Designing a minibinder against MIX23

A histidine sits on a helical face of MIX23, a protein from Opisthorchiidae, with leucines and a valine nearby and several arginines and lysines around them. The starting binder, 64 residues long, lays two helices against this face. Every structure and binding outcome here comes from prediction, and nothing has been measured.

Target sequence: MDVAGASADEVVPCDDFLQFSKVLNNLRKSDDRVRHELNTLLPTSSFQSNTDYEKTCKGFLLQMLEDHKRREGTIRHCLTASAARLAELQRMQVPDDEQSRRKFTRSVKKQHLLLRQFQTELSEEEVIQTSAMKVIYERCRSHFHHPVFERFK

Starting binder: DDDEEELELDDEILSEWQEIYDELKKELKKSGDGDDYNAFFTKDEMKQMEQNIKQMKARKKKKS

Folding the sequences together gives this model.
Amino acid sequence: MDVAGASADEVVPCDDFLQFSKVLNNLRKSDDRVRHELNTLLPTSSFQSNTDYEKTCKGFLLQMLEDHKRREGTIRHCLTASAARLAELQRMQVPDDEQSRRKFTRSVKKQHLLLRQFQTELSEEEVIQTSAMKVIYERCRSHFHHPVFERFK
Amino acid sequence: DDDEEELELDDEILSEWQEIYDELKKELKKSGDGDDYNAFFTKDEMKQMEQNIKQMKARKKKKS
């Protein structure tokens, strides 16, 4: 139940931010590939006369939208998991003995750090997605229209 | 002294929960005034956290 919505290929370690960051950065490589392909397949001149450019641009946009949706979902899943763990810690009684209290405090601090890290990742993801989408808009706006382009006008 | 360490640990955990509460309250305001649209905590969870923090502060006051 706790991993509903994630595919078997995308088991993400919400309690290990280093590994999470590696998975996320690997997923983010798709933006670089699209940028490269746009520069290769859609030169800046003489591409105005062919429906192949419209089809190519639409394909890049749809691919990027799907990739961005998956990335955002991955980050939001771990935000939800971190918040759920903090809620559990909030309901627990603070232990009486010193050693257990130190472990409890460490757990709260660790979970708080994870929450901050995922919040930062979501904010950074929004900037990254906007930048990538602006590239598609600027290269493809003369070939077709899509509602996501409205924010860049 | 064992009493000093206990008070130091109590201060440390209180301070951490206070920071968590303040940060979550900011995130709740960003999501607007809609009911329970907080991505992290529900309204009831935030209220419980506020009450727990008040209780920790009251216990600390009685010890001093």

Each candidate edits the baseline, meaning the best binder so far, and is compared with it. Edited residues always belong to the binder, and the partners they contact belong to the target.

1. Glu27Asp appears detrimental to predicted binding. On the first helix, Glu27 only grazes the target's Gln119, whereas the shorter Asp27 hydrogen-bonds to it. The contacts do not explain the loss, and the edit is dropped.

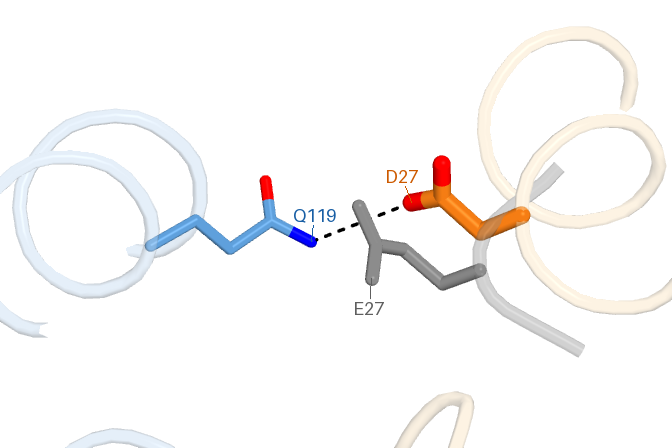
Glu27Asp beside Gln119, with the old side chain gray, the new one orange and target residues blue. These views use one predicted model apiece and draw its polar contacts as dashes; only those that persist from model to model count as bonds in the text.

2. If Glu16Met + Glu27Gln + Gln48Leu is introduced, binding is predicted to improve. Met16 gives up glutamate's contacts with the target's His112, keeps Val108 and Lys109, and adds Thr105. Gln27 hydrogen-bonds to Gln119. On the second helix, Leu48 rests against Gln90 and Arg91, where glutamine only brushed Gln90. Elsewhere, the binder's Glu45 gains a backbone hydrogen bond to Gln90, and its Ile13 leaves Phe104. Nonpolar packing against the carbon stems of polar target residues may help, but no single edit can take the credit. All three enter the baseline.

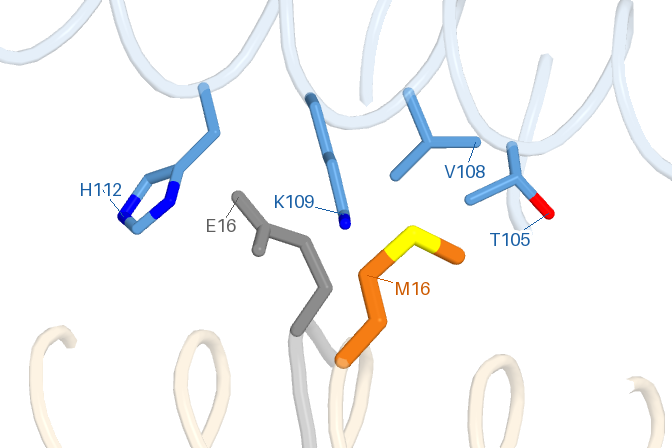
Glu16Met with target residues Thr105, Val108, Lys109 and His112.

3. Modeling suggests that, upon Leu24Phe + Asp36Asn + Leu48Val, the binder retains its affinity. Leu24 hardly reaches the target's Leu115, while Phe24 lies against Leu86, His112 and Leu115. In the binder's loop, Asn36 loses aspartate's salt bridge to Arg76, and Val48 keeps both of leucine's partners. A gain and a loss may cancel, or neither may matter much. The baseline stays.

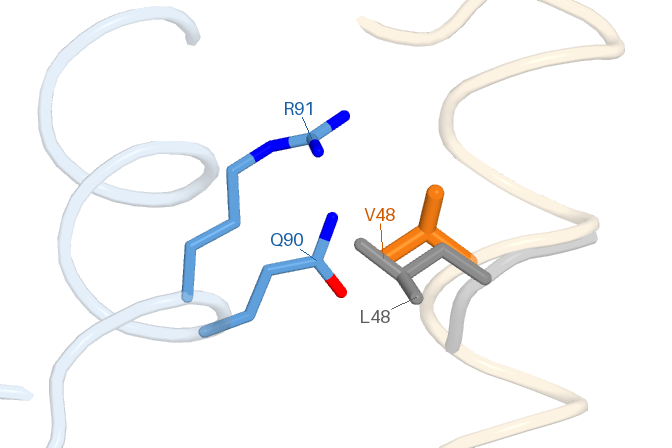
Leu48Val with target residues Gln90 and Arg91.

4. Expected effect on affinity of Tyr37Lys: none. Tyr37, on the second helix, packs against and hydrogen-bonds to the target's Gln119. Lys37 instead makes a backbone hydrogen bond to Arg76, and the binder's Glu5 loses its salt bridge to Arg102. The ring seems dispensable in this pose, but the edit brings no gain and is not kept.

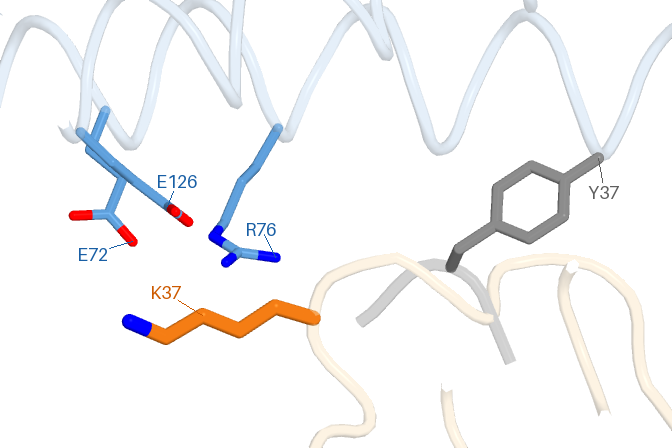
Tyr37Lys with target residues Glu72, Arg76 and Glu126, the old binder laid onto the new pose.

5. With Leu9Ile + Glu12Asp + Ile20Leu, the modeled binder appears to bind far less tightly. In the baseline, Leu9 lies against the target's Glu98 and Arg102, Glu12 touches Thr105 and pairs with Lys109, and Ile20 sits on Leu86 and His112. The edited binder has no reliable placement, so there are no new contacts to read. Each edit looks conservative, yet together they alter branching or reach along much of the first helix, which may spoil its fit. None is kept.

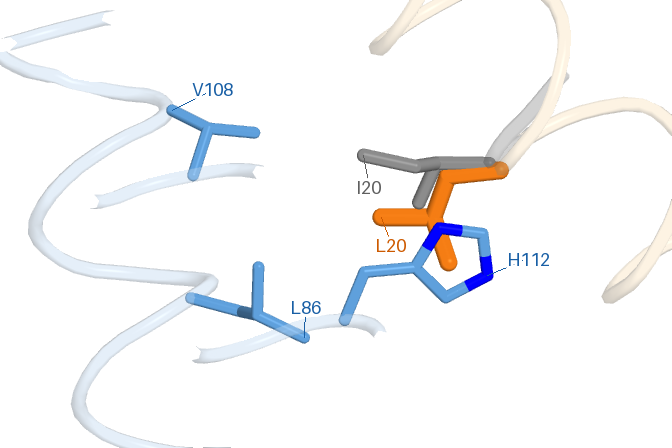
Ile20Leu with target residues Leu86, Val108 and His112.

6. Once Ile20His + Tyr37Gln + Leu48Asn is made, the predicted interaction is severely undermined. Polar side chains replace three that packed against the target: Ile20 at Leu86 and His112, Tyr37 at Gln119, and Leu48 at Gln90 and Arg91. Again the binder cannot be placed with confidence. Position 20 is a suspect, since it also changes in candidate 5 and position 37 tolerates lysine, but it is never edited alone. The baseline stands.

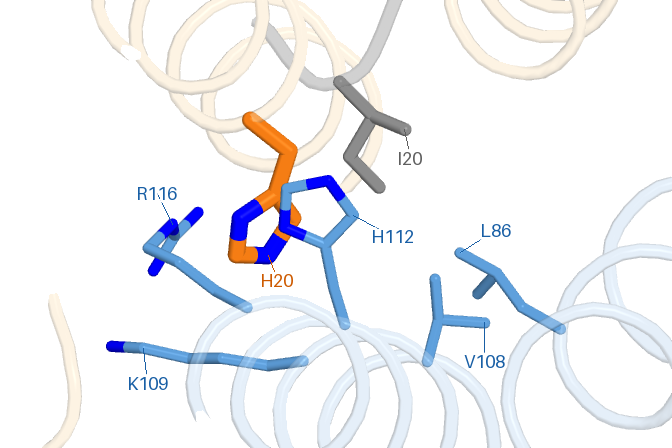
Ile20His with target residues Leu86, Val108, Lys109, His112 and Arg116.

7. Leu48Ile appears inconsequential for predicted binding. Isoleucine keeps leucine's contact with the target's Gln90 and loses the one with Arg91. Taken with valine in candidate 3, this suggests that the position accepts several aliphatic shapes. Leucine stays.

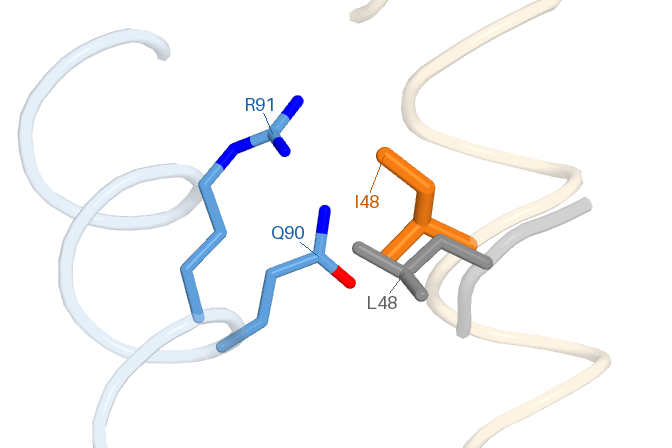
Leu48Ile with target residues Gln90 and Arg91.

8. If Met49Thr is introduced, binding is expected to improve. Met49, on the second helix, packs against the target's Gln90 and makes a backbone hydrogen bond to it, whereas Thr49 hydrogen-bonds to it without the packing. The pose shifts. The binder's Tyr37 now lies against Arg76 and Leu122 and hydrogen-bonds to Thr80, while its Glu5 loses Arg102 and its Glu12 loses Thr105 and Lys109. A small hydroxyl side chain suits a glutamine partner, and the gain may come from letting the second helix settle differently. Thr49 joins the baseline.

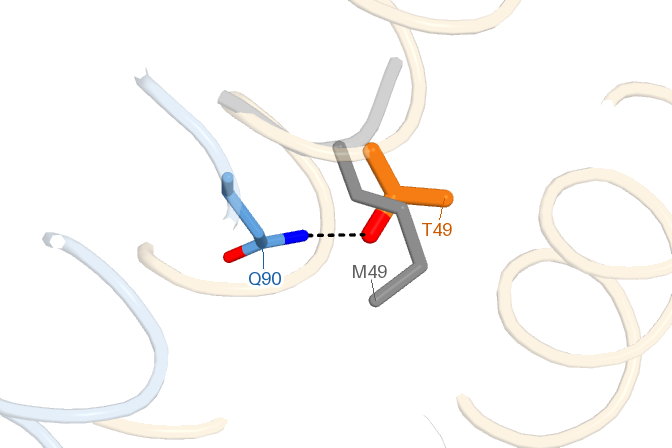
Met49Thr beside the target's Gln90, the old binder laid onto the new pose.

9. Modeling suggests that, upon Leu9Phe, the binder holds its affinity. In the shifted pose, Leu9 touches the target's Glu98 and Arg101. Phe9 keeps only Arg101, and the binder's Ile13 loses its contact with that arginine. This end of the interface seems to have room for a ring without rewarding it, and leucine remains.

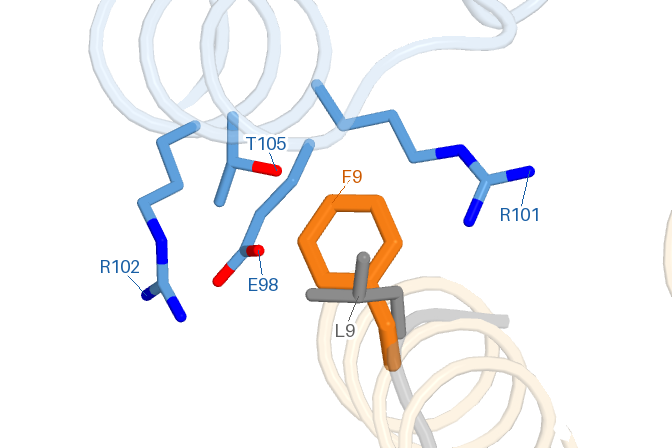
Leu9Phe with target residues Glu98, Arg101, Arg102 and Thr105.

10. Predicted effect on affinity of Glu6Trp + Asp10Trp + Trp17Arg: strongly detrimental. Glu6 and Asp10 both form salt bridges with the target's Arg101, and Trp17 fits against Gln90, Phe104 and Val108. The edited binder adopts a different pose, with the new tryptophans near Val127 and Arg17 pairing with Glu121 and Glu124, close to the like charge of the target's Arg28. Removing two acids and putting a positive charge on a largely nonpolar patch plausibly drives it from this basic site, though the edits cannot be separated. All are discarded.

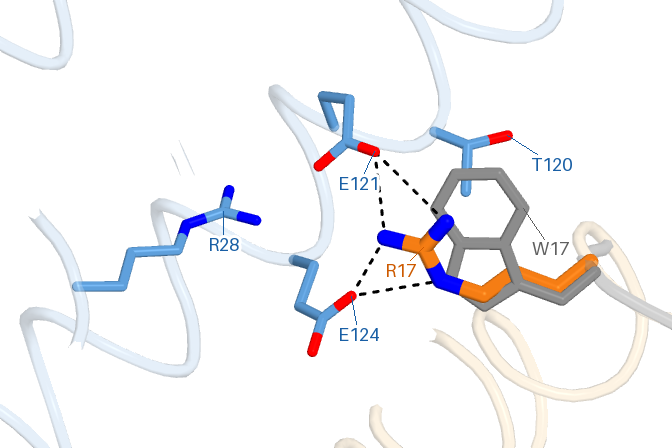
Trp17Arg with target residues Arg28, Thr120, Glu121 and Glu124, the old binder laid onto the new pose.

11. With Met16Gly, the binder is predicted to bind far less tightly. Met16 spans the target's Thr105, Val108 and Lys109, and with glycine no dependable pose emerges. Glycine offers no side chain for packing and tends to destabilize helices, so either effect could be responsible. Methionine stays.

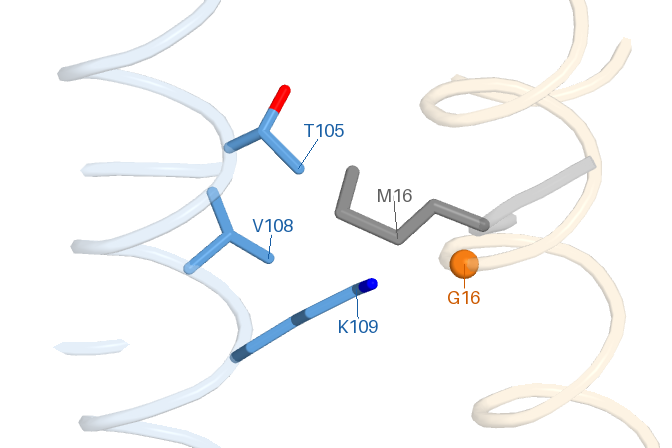
Met16Gly with target residues Thr105, Val108 and Lys109.

12. Once Glu45Phe is made, the modeled interaction is greatly weakened. Glu45, on the second helix, rests against the target's Leu86 and hydrogen-bonds to His112. Phe45 touches Leu86 and Ala87 but cannot make that bond. The binder's Asn38 also loses hydrogen bonds to Gln119 and Ser123, and its Ile13 leaves Arg101. Despite the nonpolar surroundings, the position seems to need a partner for the histidine. The edit is rejected.

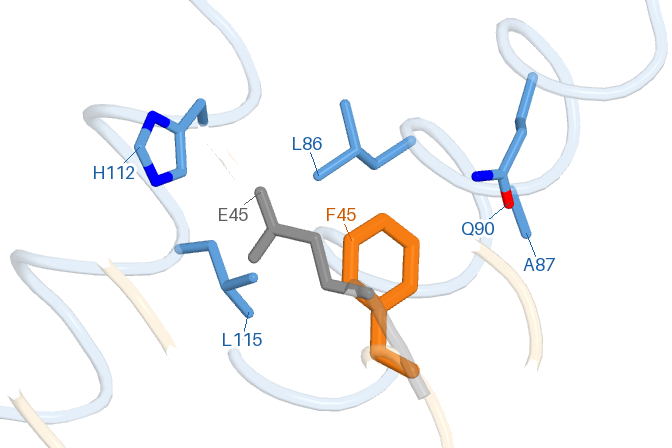
Glu45Phe with target residues Leu86, Ala87, Gln90, His112 and Leu115.

13. Tyr37Leu + Glu45Phe + Met56Ala appears detrimental to predicted binding. Leu37 keeps none of tyrosine's contacts with the target's Arg76, Leu79, Thr80 and Leu122, and Ala56 loses methionine's contact with Val94. Phe45 lies on Ala83 and Ala87, again without a bond to His112, and the binder's Asn38 loses contacts with Gln119. The decline is smaller than with Glu45Phe alone, perhaps because the binder's Leu9, Glu12 and Arg59 pick up Arg102, Lys109 and Arg101, respectively. The baseline is unchanged.

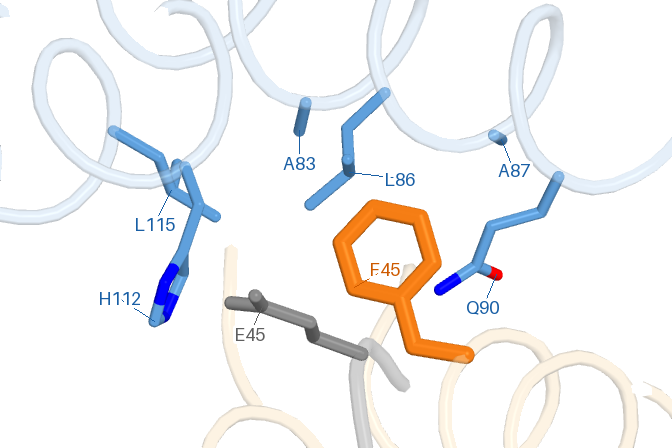
Glu45Phe with target residues Ala83, Leu86, Ala87, Gln90, His112 and Leu115.

14. If Asp10Leu is introduced, binding is expected to stay about the same. Asp10's salt bridge to the target's Arg101 goes, and leucine finds no lasting partner. The binder's Ile13 gains Val94, while its Leu9, Tyr37 and Leu48 lose contacts with Glu98, Thr80 and Arg91, respectively. The bridge may be redundant, since the binder's Glu6 also pairs with Arg101 in the baseline. The edit is not adopted.

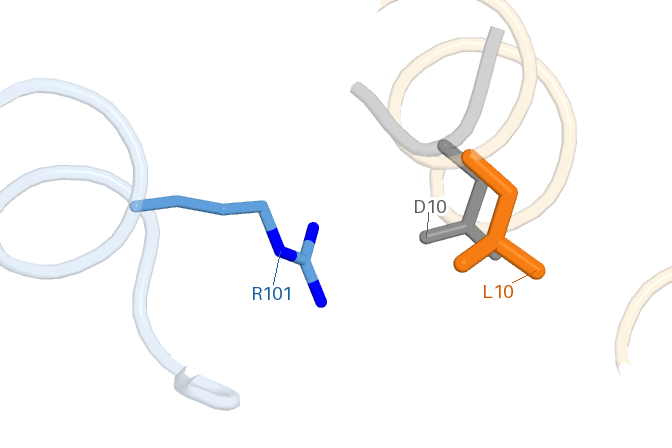
Asp10Leu beside the target's Arg101.

15. Modeling suggests that, upon Glu23Asp, the binder keeps its affinity. On the first helix, the shorter acid preserves both the hydrogen bond to the target's His112 and the salt bridge to Arg116, although the binder's Phe41 loses Thr80. A carboxylate evidently reaches these partners at either length. Glu23 remains.

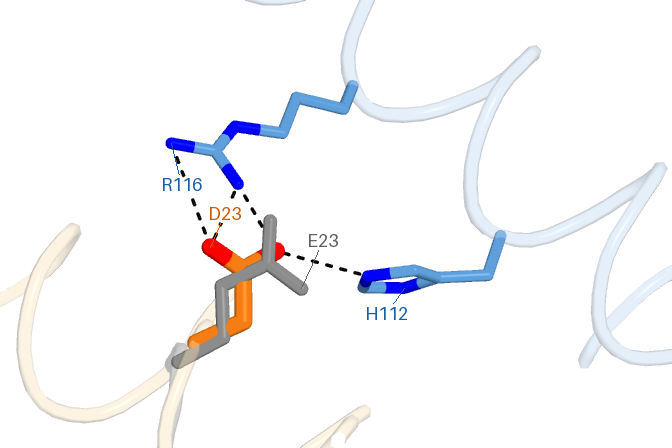
Glu23Asp with target residues His112 and Arg116.

16. Expected effect on affinity of Glu6Asn + Gln27Glu + Glu45Gln: detrimental. Asn6 still hydrogen-bonds to the target's Arg101 but loses the salt bridge. Glu27 merely rests against Gln119, where glutamine hydrogen-bonded to both Arg116 and Gln119. Gln45 keeps Leu86 and adds Leu115, but bonds to the backbone of Ala83 instead of His112. The binder's Asn38 rearranges at Gln119 and loses Ser123, while its Asn52 gains contacts with Gln90. The lost histidine bond echoes Glu45Phe, though any of the edits could contribute. None is carried forward.

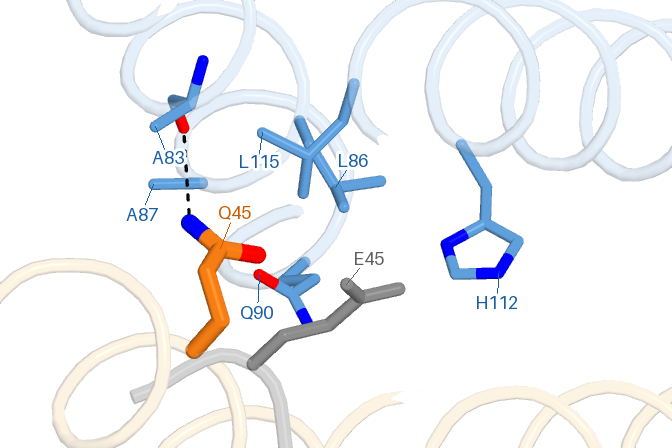
Glu45Gln with target residues Ala83, Leu86, Ala87, Gln90, His112 and Leu115.

The best design is candidate 8, carrying Glu16Met + Glu27Gln + Gln48Leu + Met49Thr. It is predicted to bind far better than the starting binder, and its interface is modeled with confidence.

Final binder: DDDEEELELDDEILSMWQEIYDELKKQLKKSGDGDDYNAFFTKDEMKLTEQNIKQMKARKKKKS

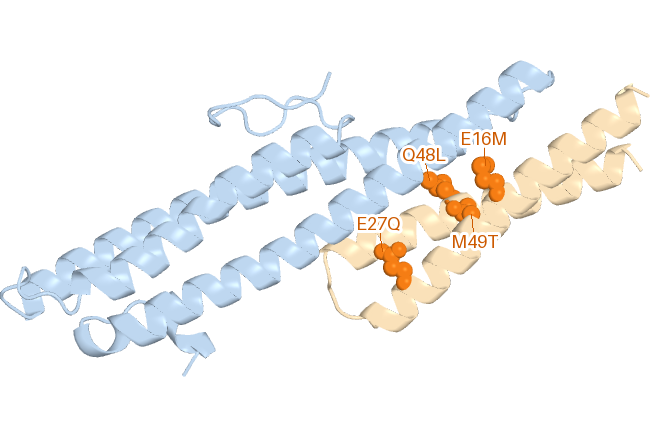
The final complex, with the target pale blue, the binder pale orange and side chains that differ from the start as orange spheres.

The predictions favor a binder that combines nonpolar packing with well-placed polar partners. Single edits give the firmest support to a substantial side chain such as methionine at binder position 16, over the target's Val108, to threonine at 49, facing Gln90, and to glutamate at 45, facing His112. Position 23 takes either acid for His112 and Arg116, and position 48 takes leucine, isoleucine or valine beside Gln90. The binder's Trp17, Ile20, Gln27 and Glu6 are worth keeping, although that evidence comes from combined edits. Its Tyr37, Asn38 and Phe41 cover the end of the site between the target's Arg76 and Ser123, while positions 9 and 10 show some latitude.

The predictions disfavor glycine at 16, phenylalanine at 45, aspartate at 27, and sets of edits that put charged or polar groups in place of the packing side chains at 17 and 20. They also caution against trusting a new contact on its own, since an added hydrogen bond or ring can leave modeled binding no better, or worse.